User: The target is a transcriptional regulator from Vibrionaceae.

Target sequence: MHCQKPLYQCFFKAQDRFQDKLTQGGFEPDVIQDYIHSTMNLSSFYEPGAMHENTLLCELFLRRLYFDMLDAIQDPVRSRIFRRVCLDSIHTPLLCLKRFYYHWDDGDIRFLQLQQQLQRIQAPLD

Starting nanobody, numbered sequentially: QVQLVESGGGLVQAEGSLRLSCLVSGDFSIFLSLGWYRQAPGKQREFVARILAIGIIEYADSVRGRFTISKDNSKKTLYLQMGSLQPEDTAVYYCRLQLAGDYWGQGTQVTVSS

Folding the sequences together gives this model.
Amino acid sequence: MHCQKPLYQCFFKAQDRFQDKLTQGGFEPDVIQDYIHSTMNLSSFYEPGAMHENTLLCELFLRRLYFDMLDAIQDPVRSRIFRRVCLDSIHTPLLCLKRFYYHWDDGDIRFLQLQQQLQRIQAPLD
Amino acid sequence: QVQLVESGGGLVQAEGSLRLSCLVSGDFSIFLSLGWYRQAPGKQREFVARILAIGIIEYADSVRGRFTISKDNSKKTLYLQMGSLQPEDTAVYYCRLQLAGDYWGQGTQVTVSS
Repeated sequence: MHCQKPLYQCFFKAQDRFQDKLTQGGFEPDVIQDYIHSTMNLSSFYEPGAMHENTLLCELFLRRLYFDMLDAIQDPVRSRIFRRVCLDSIHTPLLCLKRFYYHWDDGDIRFLQLQQQLQRIQAPLD
Repeated sequence: QVQLVESGGGLVQAEGSLRLSCLVSGDFSIFLSLGWYRQAPGKQREFVARILAIGIIEYADSVRGRFTISKDNSKKTLYLQMGSLQPEDTAVYYCRLQLAGDYWGQGTQVTVSS
């Protein structure tokens, strides 16, 4: 319990900042990078082969980040700069999910579904 | 699908107490967070209290020491025990379950009269 607590606090602080649409104005790219980094730190604590392996939690954290960013790219309430940085950065969690899913026999199918959802975004900054 | 139903709101005098309940119609064993948010008229929805995946409990500073969050896995119910209520606590209180997606209840009104 004690060793995970800072990782959870960092993640939820970063997630709260990311999800707060009313204060996300212009040039705050550290909001996005903090969310990505805190997610990677927390998910890696649980990744396959880790001391505290929990593949369900690992997957859950990575997918939550990915879909939050995917939604932000399409959200007209978000600034154009914010949406652009999300689009430029979303390949990081997507790669993490690829590495995660490649541990399973059907992982390529699960990963393809995530990739297709990103491909359906036409011109999110219009 | 997951559904969340809040209950237990109402009108209460300042310094009074209420207990809110949130019935969860889904698997209660794995989640990122399960908690309470509130929204006063004309204000943004704000965090109140939450239980994280590994049992870590967090409170907003404004409610720490007055509110207690808990859950009963057998009843699939999340609770918020609210004590020492003040007029500033008046709001619609929402239950939130965070998985890969985000699930919210419809909310329950808490009104604290002076």

Advisor: Every structure and binding effect discussed here is a computational prediction, not a measurement.

User: The binder's L32, in CDR1, rests against the target's L60, F61 and R64. How does L32M affect affinity?

Advisor: Predicted affinity drops sharply, and no reliable binding pose emerges. Methionine is still hydrophobic, but this patch may need the compact, branched shape of leucine.

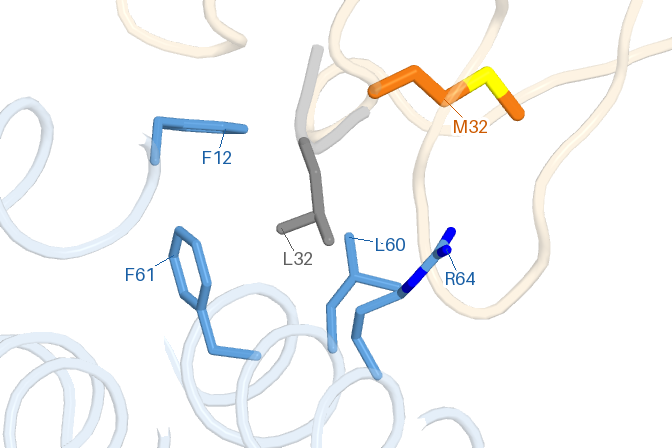
L32M overlaid on the baseline pose near the target's F12, L60, F61 and R64, with the old side chain gray, the new one orange and target residues blue. In every panel, a dashed line is a polar contact in that particular model; the description keeps to bonds found in a majority of the models.

User: In CDR3, the binder's D102 lies against the target's R64 and forms a salt bridge with it. Does D102Y retain, exceed or fall short of the baseline's binding?

Advisor: It is predicted to fall far short, with no dependable placement on the target. Tyrosine removes the negative charge and adds bulk, and either could be costly beside an arginine.

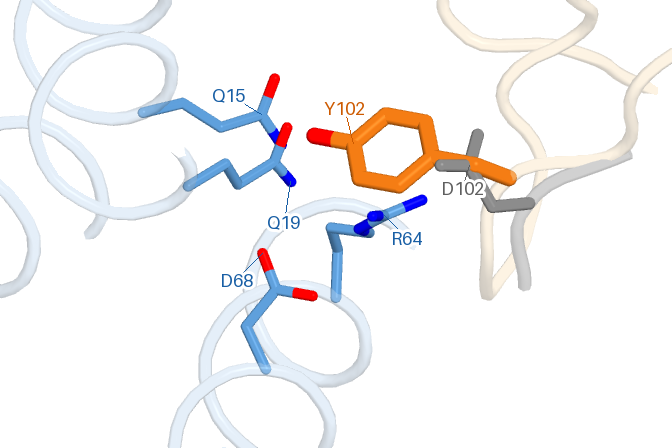
D102Y overlaid on the baseline pose, with the target's Q15, Q19, R64 and D68.

User: Which way does binding move if that same salt-bridging aspartate changes through D102R?

Advisor: Steeply downward in the prediction, and the pose is again uncertain. A positive charge now replaces the partner of the target's R64, which may add repulsion to the loss of the salt bridge.

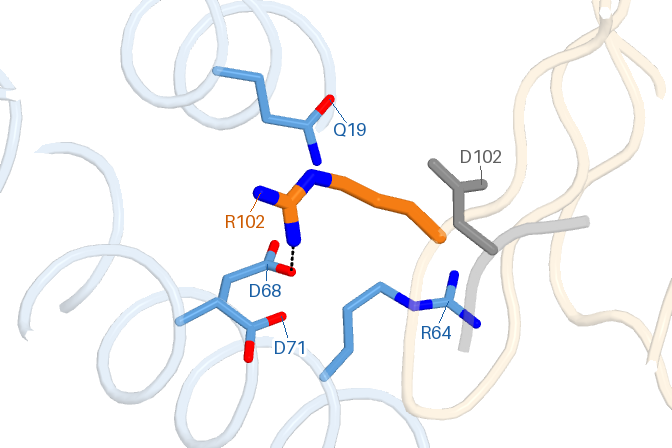
D102R with the target's Q19, R64, D68 and D71.

User: In the binder's CDR2, A53 grazes the target's Y8 and L57, while I56 contacts its M1, K5 and Y8. What does A53V/I56L do to affinity?

Advisor: Predicted affinity decreases. The valine settles against the target's Y8, but the new leucine makes no lasting contact. That loss may outweigh the gain, though the two mutations cannot be judged separately.

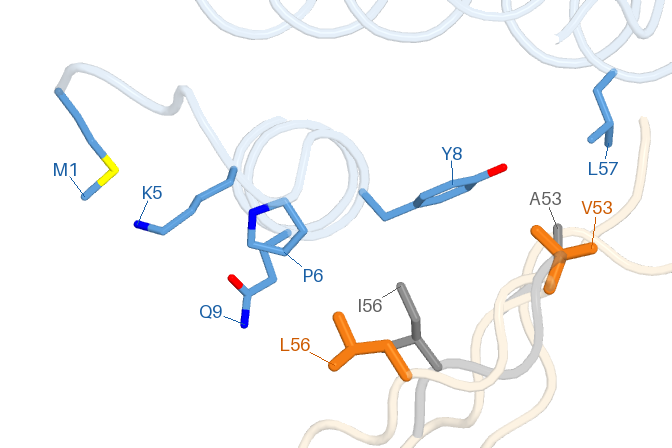
A53V/I56L with the target's M1, K5, P6, Y8, Q9 and L57.

User: The binder's L32 meets the target's L60, F61 and R64, and its L52 meets Y8 and F12. How does L32N/L52V compare with the baseline?

Advisor: Its modelled binding falls far short, and no convincing complex forms. One leucine turns polar and the other shrinks, so both mutations plausibly weaken the hydrophobic center of the interface.

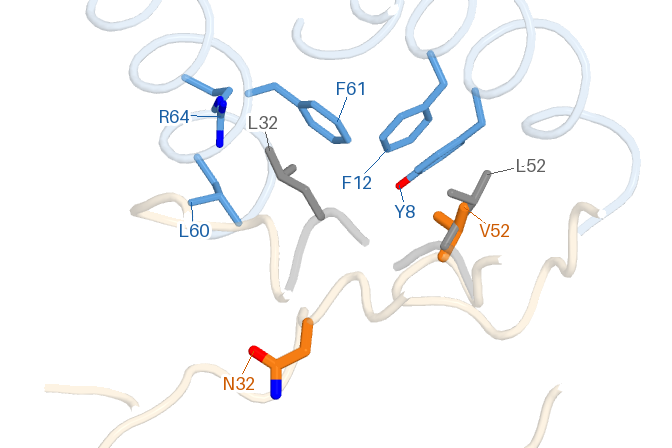
L32N/L52V overlaid on the baseline pose, with the target's Y8, F12, L60, F61 and R64.

User: The binder's R96 hydrogen-bonds to the target's Q19 and sits near the like-charged R64. Its G101 bonds to R64 through the backbone. Where does R96G/G101A take binding?

Advisor: Far downward, by prediction, leaving the pose unresolved. Any relief from repulsion comes at the price of the side chain that reaches Q19. Alanine may also restrict a backbone shape that glycine allows, so either mutation could be responsible.

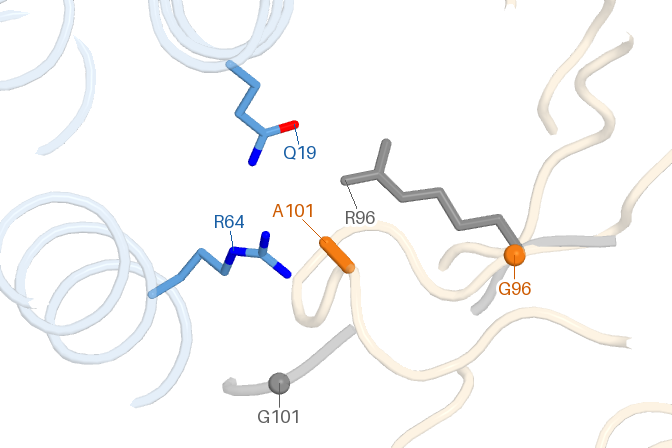
R96G/G101A overlaid on the baseline pose, with the target's Q19 and R64.

User: The binder's L99, in CDR3, only brushes the target's L60 and R64. What is the effect of L99I?

Advisor: There is no discernible effect on predicted affinity, so the baseline stays. Isoleucine makes the same light contacts. Among other shifts, the binder's A100 gains a backbone hydrogen bond to the target's R64 while Q98 stops leaning on that arginine, and these changes may cancel.

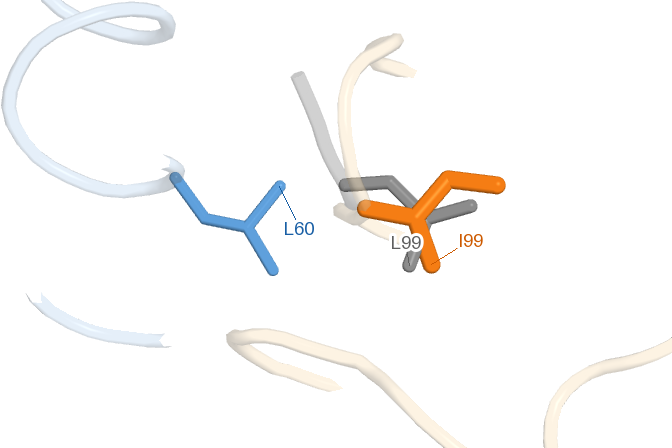
L99I beside the target's L60.

User: In CDR2, the binder's R50 lies against the target's F12 and forms a salt bridge with D16. How does R50Y measure up to the baseline?

Advisor: It falls well short in predicted binding and has no trustworthy pose. Tyrosine could in principle stack with F12, but it cannot supply a positive charge for D16.

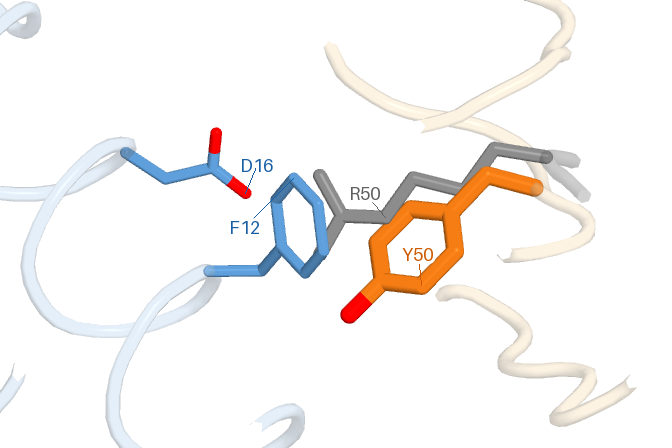
R50Y with the target's F12 and D16.

User: Back at the binder's L99, lightly touching the target's L60 and R64, which direction does binding move with L99F?

Advisor: Sharply downward in the model, with no settled binding arrangement. Leucine's light contact apparently does not mean there is space to fill, and a rigid ring may crowd the loop.

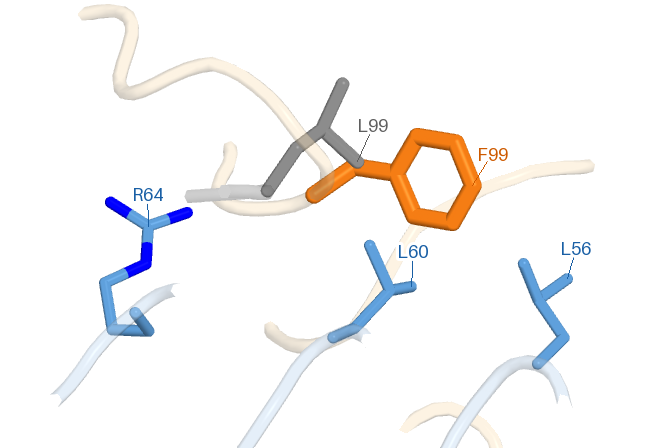
L99F with the target's L56, L60 and R64.

User: What happens to affinity with R50G, at the binder arginine that contacts the target's F12 and D16?

Advisor: Predicted affinity decreases greatly, and the binder cannot be placed with confidence. Glycine gives up both the packing and the salt bridge. Taken with the tyrosine result, this suggests that the charge pairing matters.

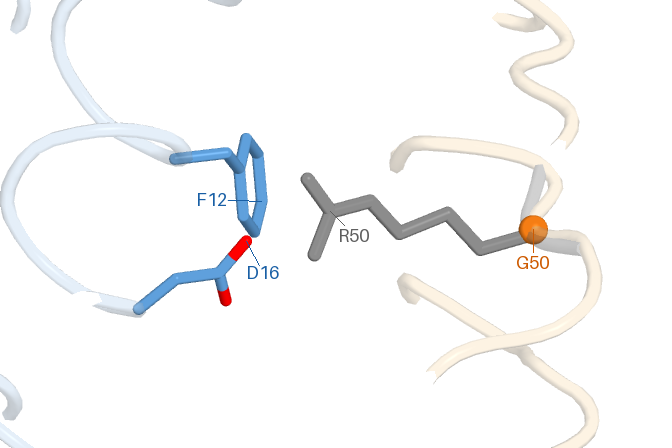
R50G overlaid on the baseline pose, with the target's F12 and D16.

User: The binder's L99 skims the target's L60 and R64, and its D102 pairs with R64. Does L99M/D102F match the baseline, beat it or trail it?

Advisor: It trails far behind in computed binding and lacks a credible pose. Replacing D102 with a large, non-acidic residue echoes the earlier losses there, but methionine's share is unknown.

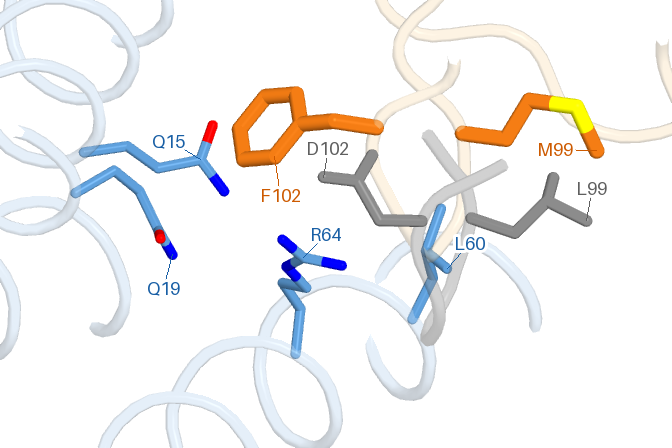
L99M/D102F with the target's Q15, Q19, L60 and R64.

User: The binder's S33 touches the target's F12, and its A53 just reaches Y8 and L57. Which way does S33E/A53I move binding?

Advisor: Upward in the prediction, and this variant becomes the baseline. The binder's I53 nestles against the target's Y8, while E33 has no consistent target contact. The binder's L32 now reaches F12, and L99 gains a backbone hydrogen bond to R64. Meanwhile, R50 loses contact with F12, and L52 and I56 with Y8. Better hydrophobic filling by isoleucine is a plausible cause, but neither mutation is tested alone.

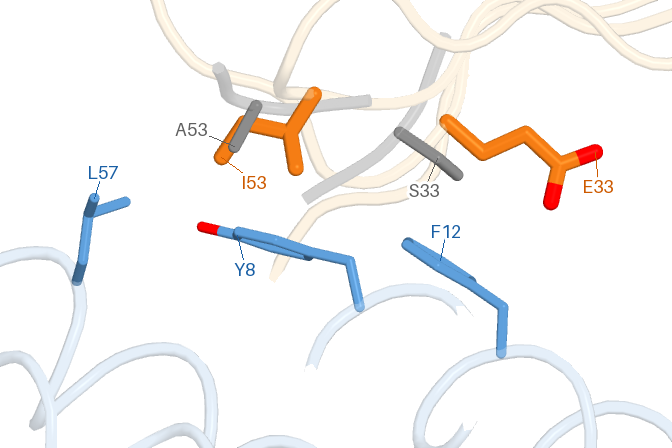
S33E/A53I with the target's Y8, F12 and L57.

User: In this baseline, the binder's L52 rests on the target's F12. How does L52I affect affinity?

Advisor: Predicted affinity decreases. Isoleucine touches both Y8 and F12, and the binder's E33, R50 and I56 also gain contacts with those rings, but L32 loses F12. That one contact may be especially valuable, although the contacts alone do not clearly explain the decline.

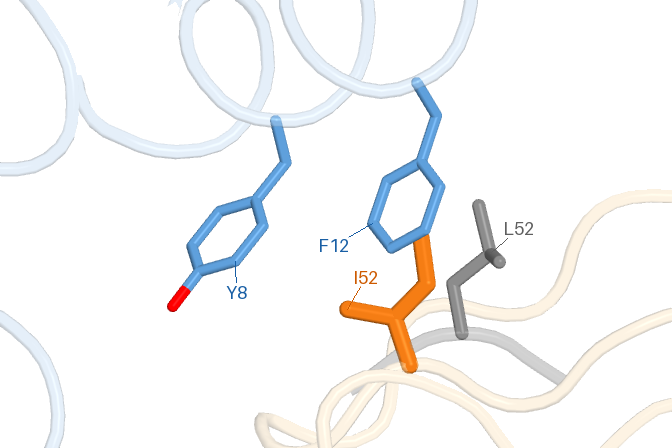
L52I with the target's Y8 and F12.

User: With the same leucine against the target's F12, how does L52K compare with the baseline?

Advisor: It falls far short in modelled binding, with no clear pose. Lysine brings a charge to an aromatic surface, where shedding its water is probably expensive.

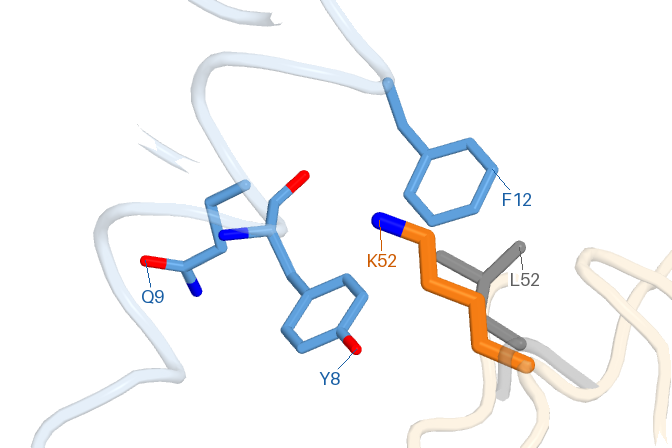
L52K overlaid on the baseline pose, with the target's Y8, Q9 and F12.

User: The binder's L99 now has a backbone hydrogen bond to the target's R64. Where does binding go with L99T?

Advisor: It is predicted to go upward, so L99T joins the baseline. Threonine itself only grazes the target's L60 and R64. The binder's A100 takes over the backbone bond to R64, and Q98 trades its hydrogen bond with R64 for one with Q19. The binder's R96 no longer sits close to R64, and D102 loses its salt bridge, so that bridge is evidently dispensable here. A smaller residue may let CDR3 settle more comfortably.

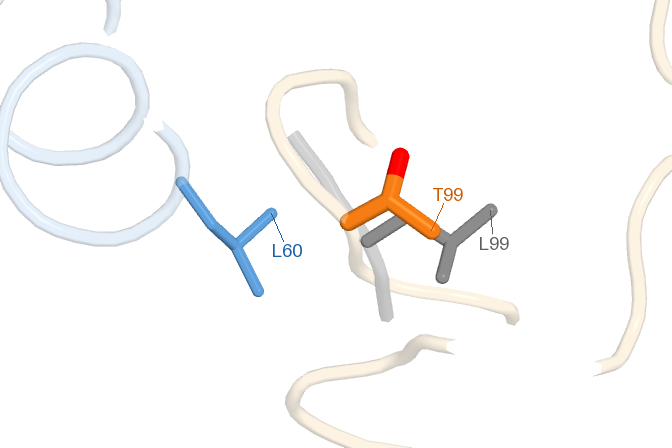
L99T beside the target's L60.

User: The binder's R96 hydrogen-bonds to the target's Q19, and the A100 backbone to R64. What does R96Y/A100Q do to affinity?

Advisor: Predicted affinity decreases steeply, and the docking becomes unreliable. As with R96G/G101A, losing the arginine that reaches Q19 is a possible cause, but both variants carry a second mutation.

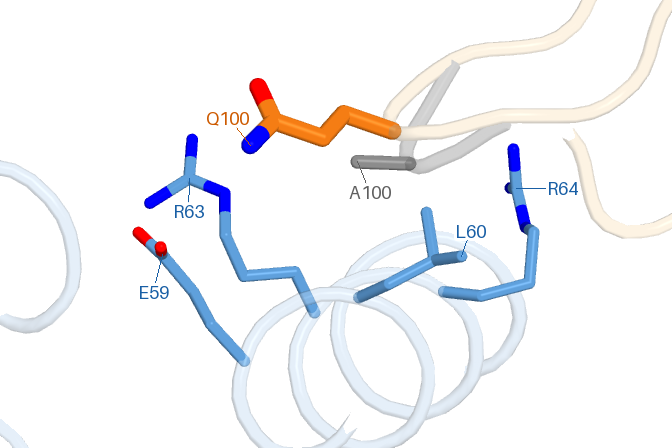
The A100Q mutation overlaid on the baseline pose, with the target's E59, L60, R63 and R64.

User: The binder's I30 contacts the target's L56, and its T99 lightly meets L60 and R64. Does I30V/T99Y hold, exceed or fall short of the baseline's binding?

Advisor: It is predicted to fall short. The shorter valine only skims the target's L56, L57 and L60. Tyrosine does lie against L60, and the binder's I54 reaches the target's M1, but Q98 loses its hydrogen bond to Q19. Looser CDR1 packing or a CDR3 disturbed by the ring could each account for this.

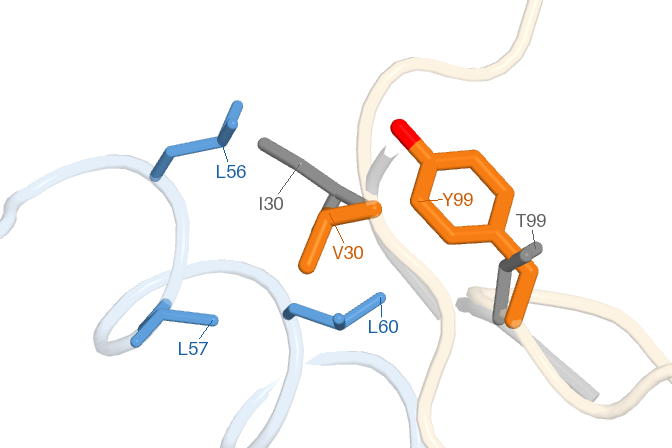
I30V/T99Y with the target's L56, L57 and L60.

User: The binder's A100 bonds to the target's R64 through its backbone. Which direction does binding move with A100D?

Advisor: Upward in the model, and the mutation is kept. Aspartate preserves the backbone bond while lying against the target's R63 and forming a salt bridge with it. The gain likely comes from giving this neighboring arginine an oppositely charged partner.

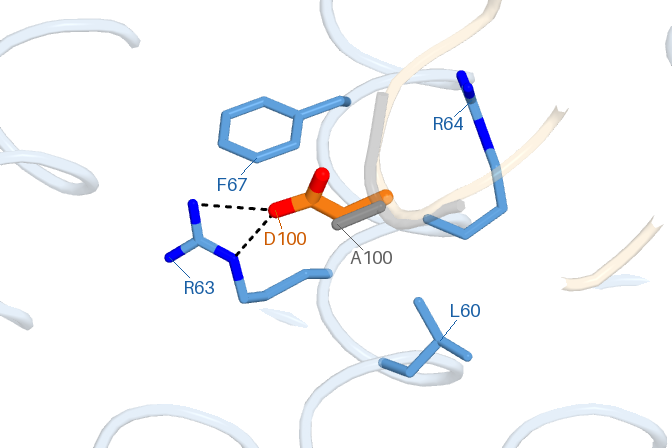
A100D with the target's L60, R63, R64 and F67.

User: Which design is best overall, and what does this target want from a binder?

Advisor: The best carries S33E/A53I/L99T/A100D. Its predicted binding is far better than the starting nanobody's, and its interface is modelled with confidence.

Final sequence: QVQLVESGGGLVQAEGSLRLSCLVSGDFSIFLELGWYRQAPGKQREFVARILIIGIIEYADSVRGRFTISKDNSKKTLYLQMGSLQPEDTAVYYCRLQTDGDYWGQGTQVTVSS

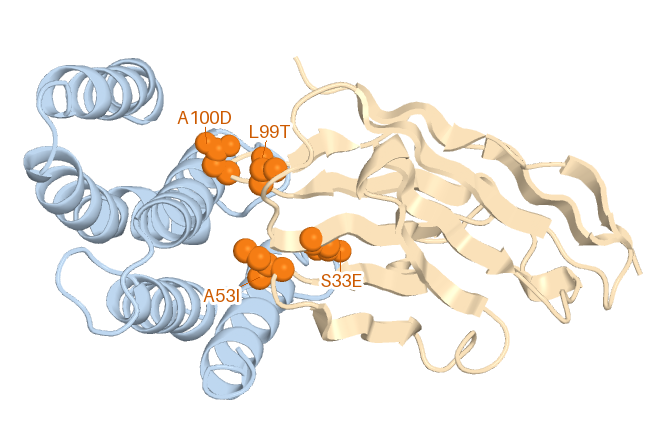
The whole final complex, with the target pale blue, the binder pale orange and the side chains that differ from the start as orange spheres.

The predictions favor branched hydrophobic side chains against the target's helical face. The binder's L32 is central, contacting F11, F12, L60, F61 and R64. Its L52 covers F12, and I53 meets Y8, F12 and F61. The binder's I30, I54 and I56 extend the contact to the target's L56, Y8 and K5, respectively, and framework Q44 touches the loop residue L22. Shape appears to matter, since even L32M and L52I lower predicted binding.

Around that core, the predictions favor matched polar partners: the binder's R50 for the target's D16, D100 for R63, R96 for Q19, and Q98 for Q15 and Q19. The backbone at binder positions 100 and 101 holds the target's R64, and a small threonine does best among the residues tried at 99.

They disfavor a positive charge at binder position 52, aromatic rings at 99, and removal of the arginine at 50 or, less certainly, at 96. Large non-acidic residues at 102 also fare badly in the starting design, even though the final one no longer uses that salt bridge.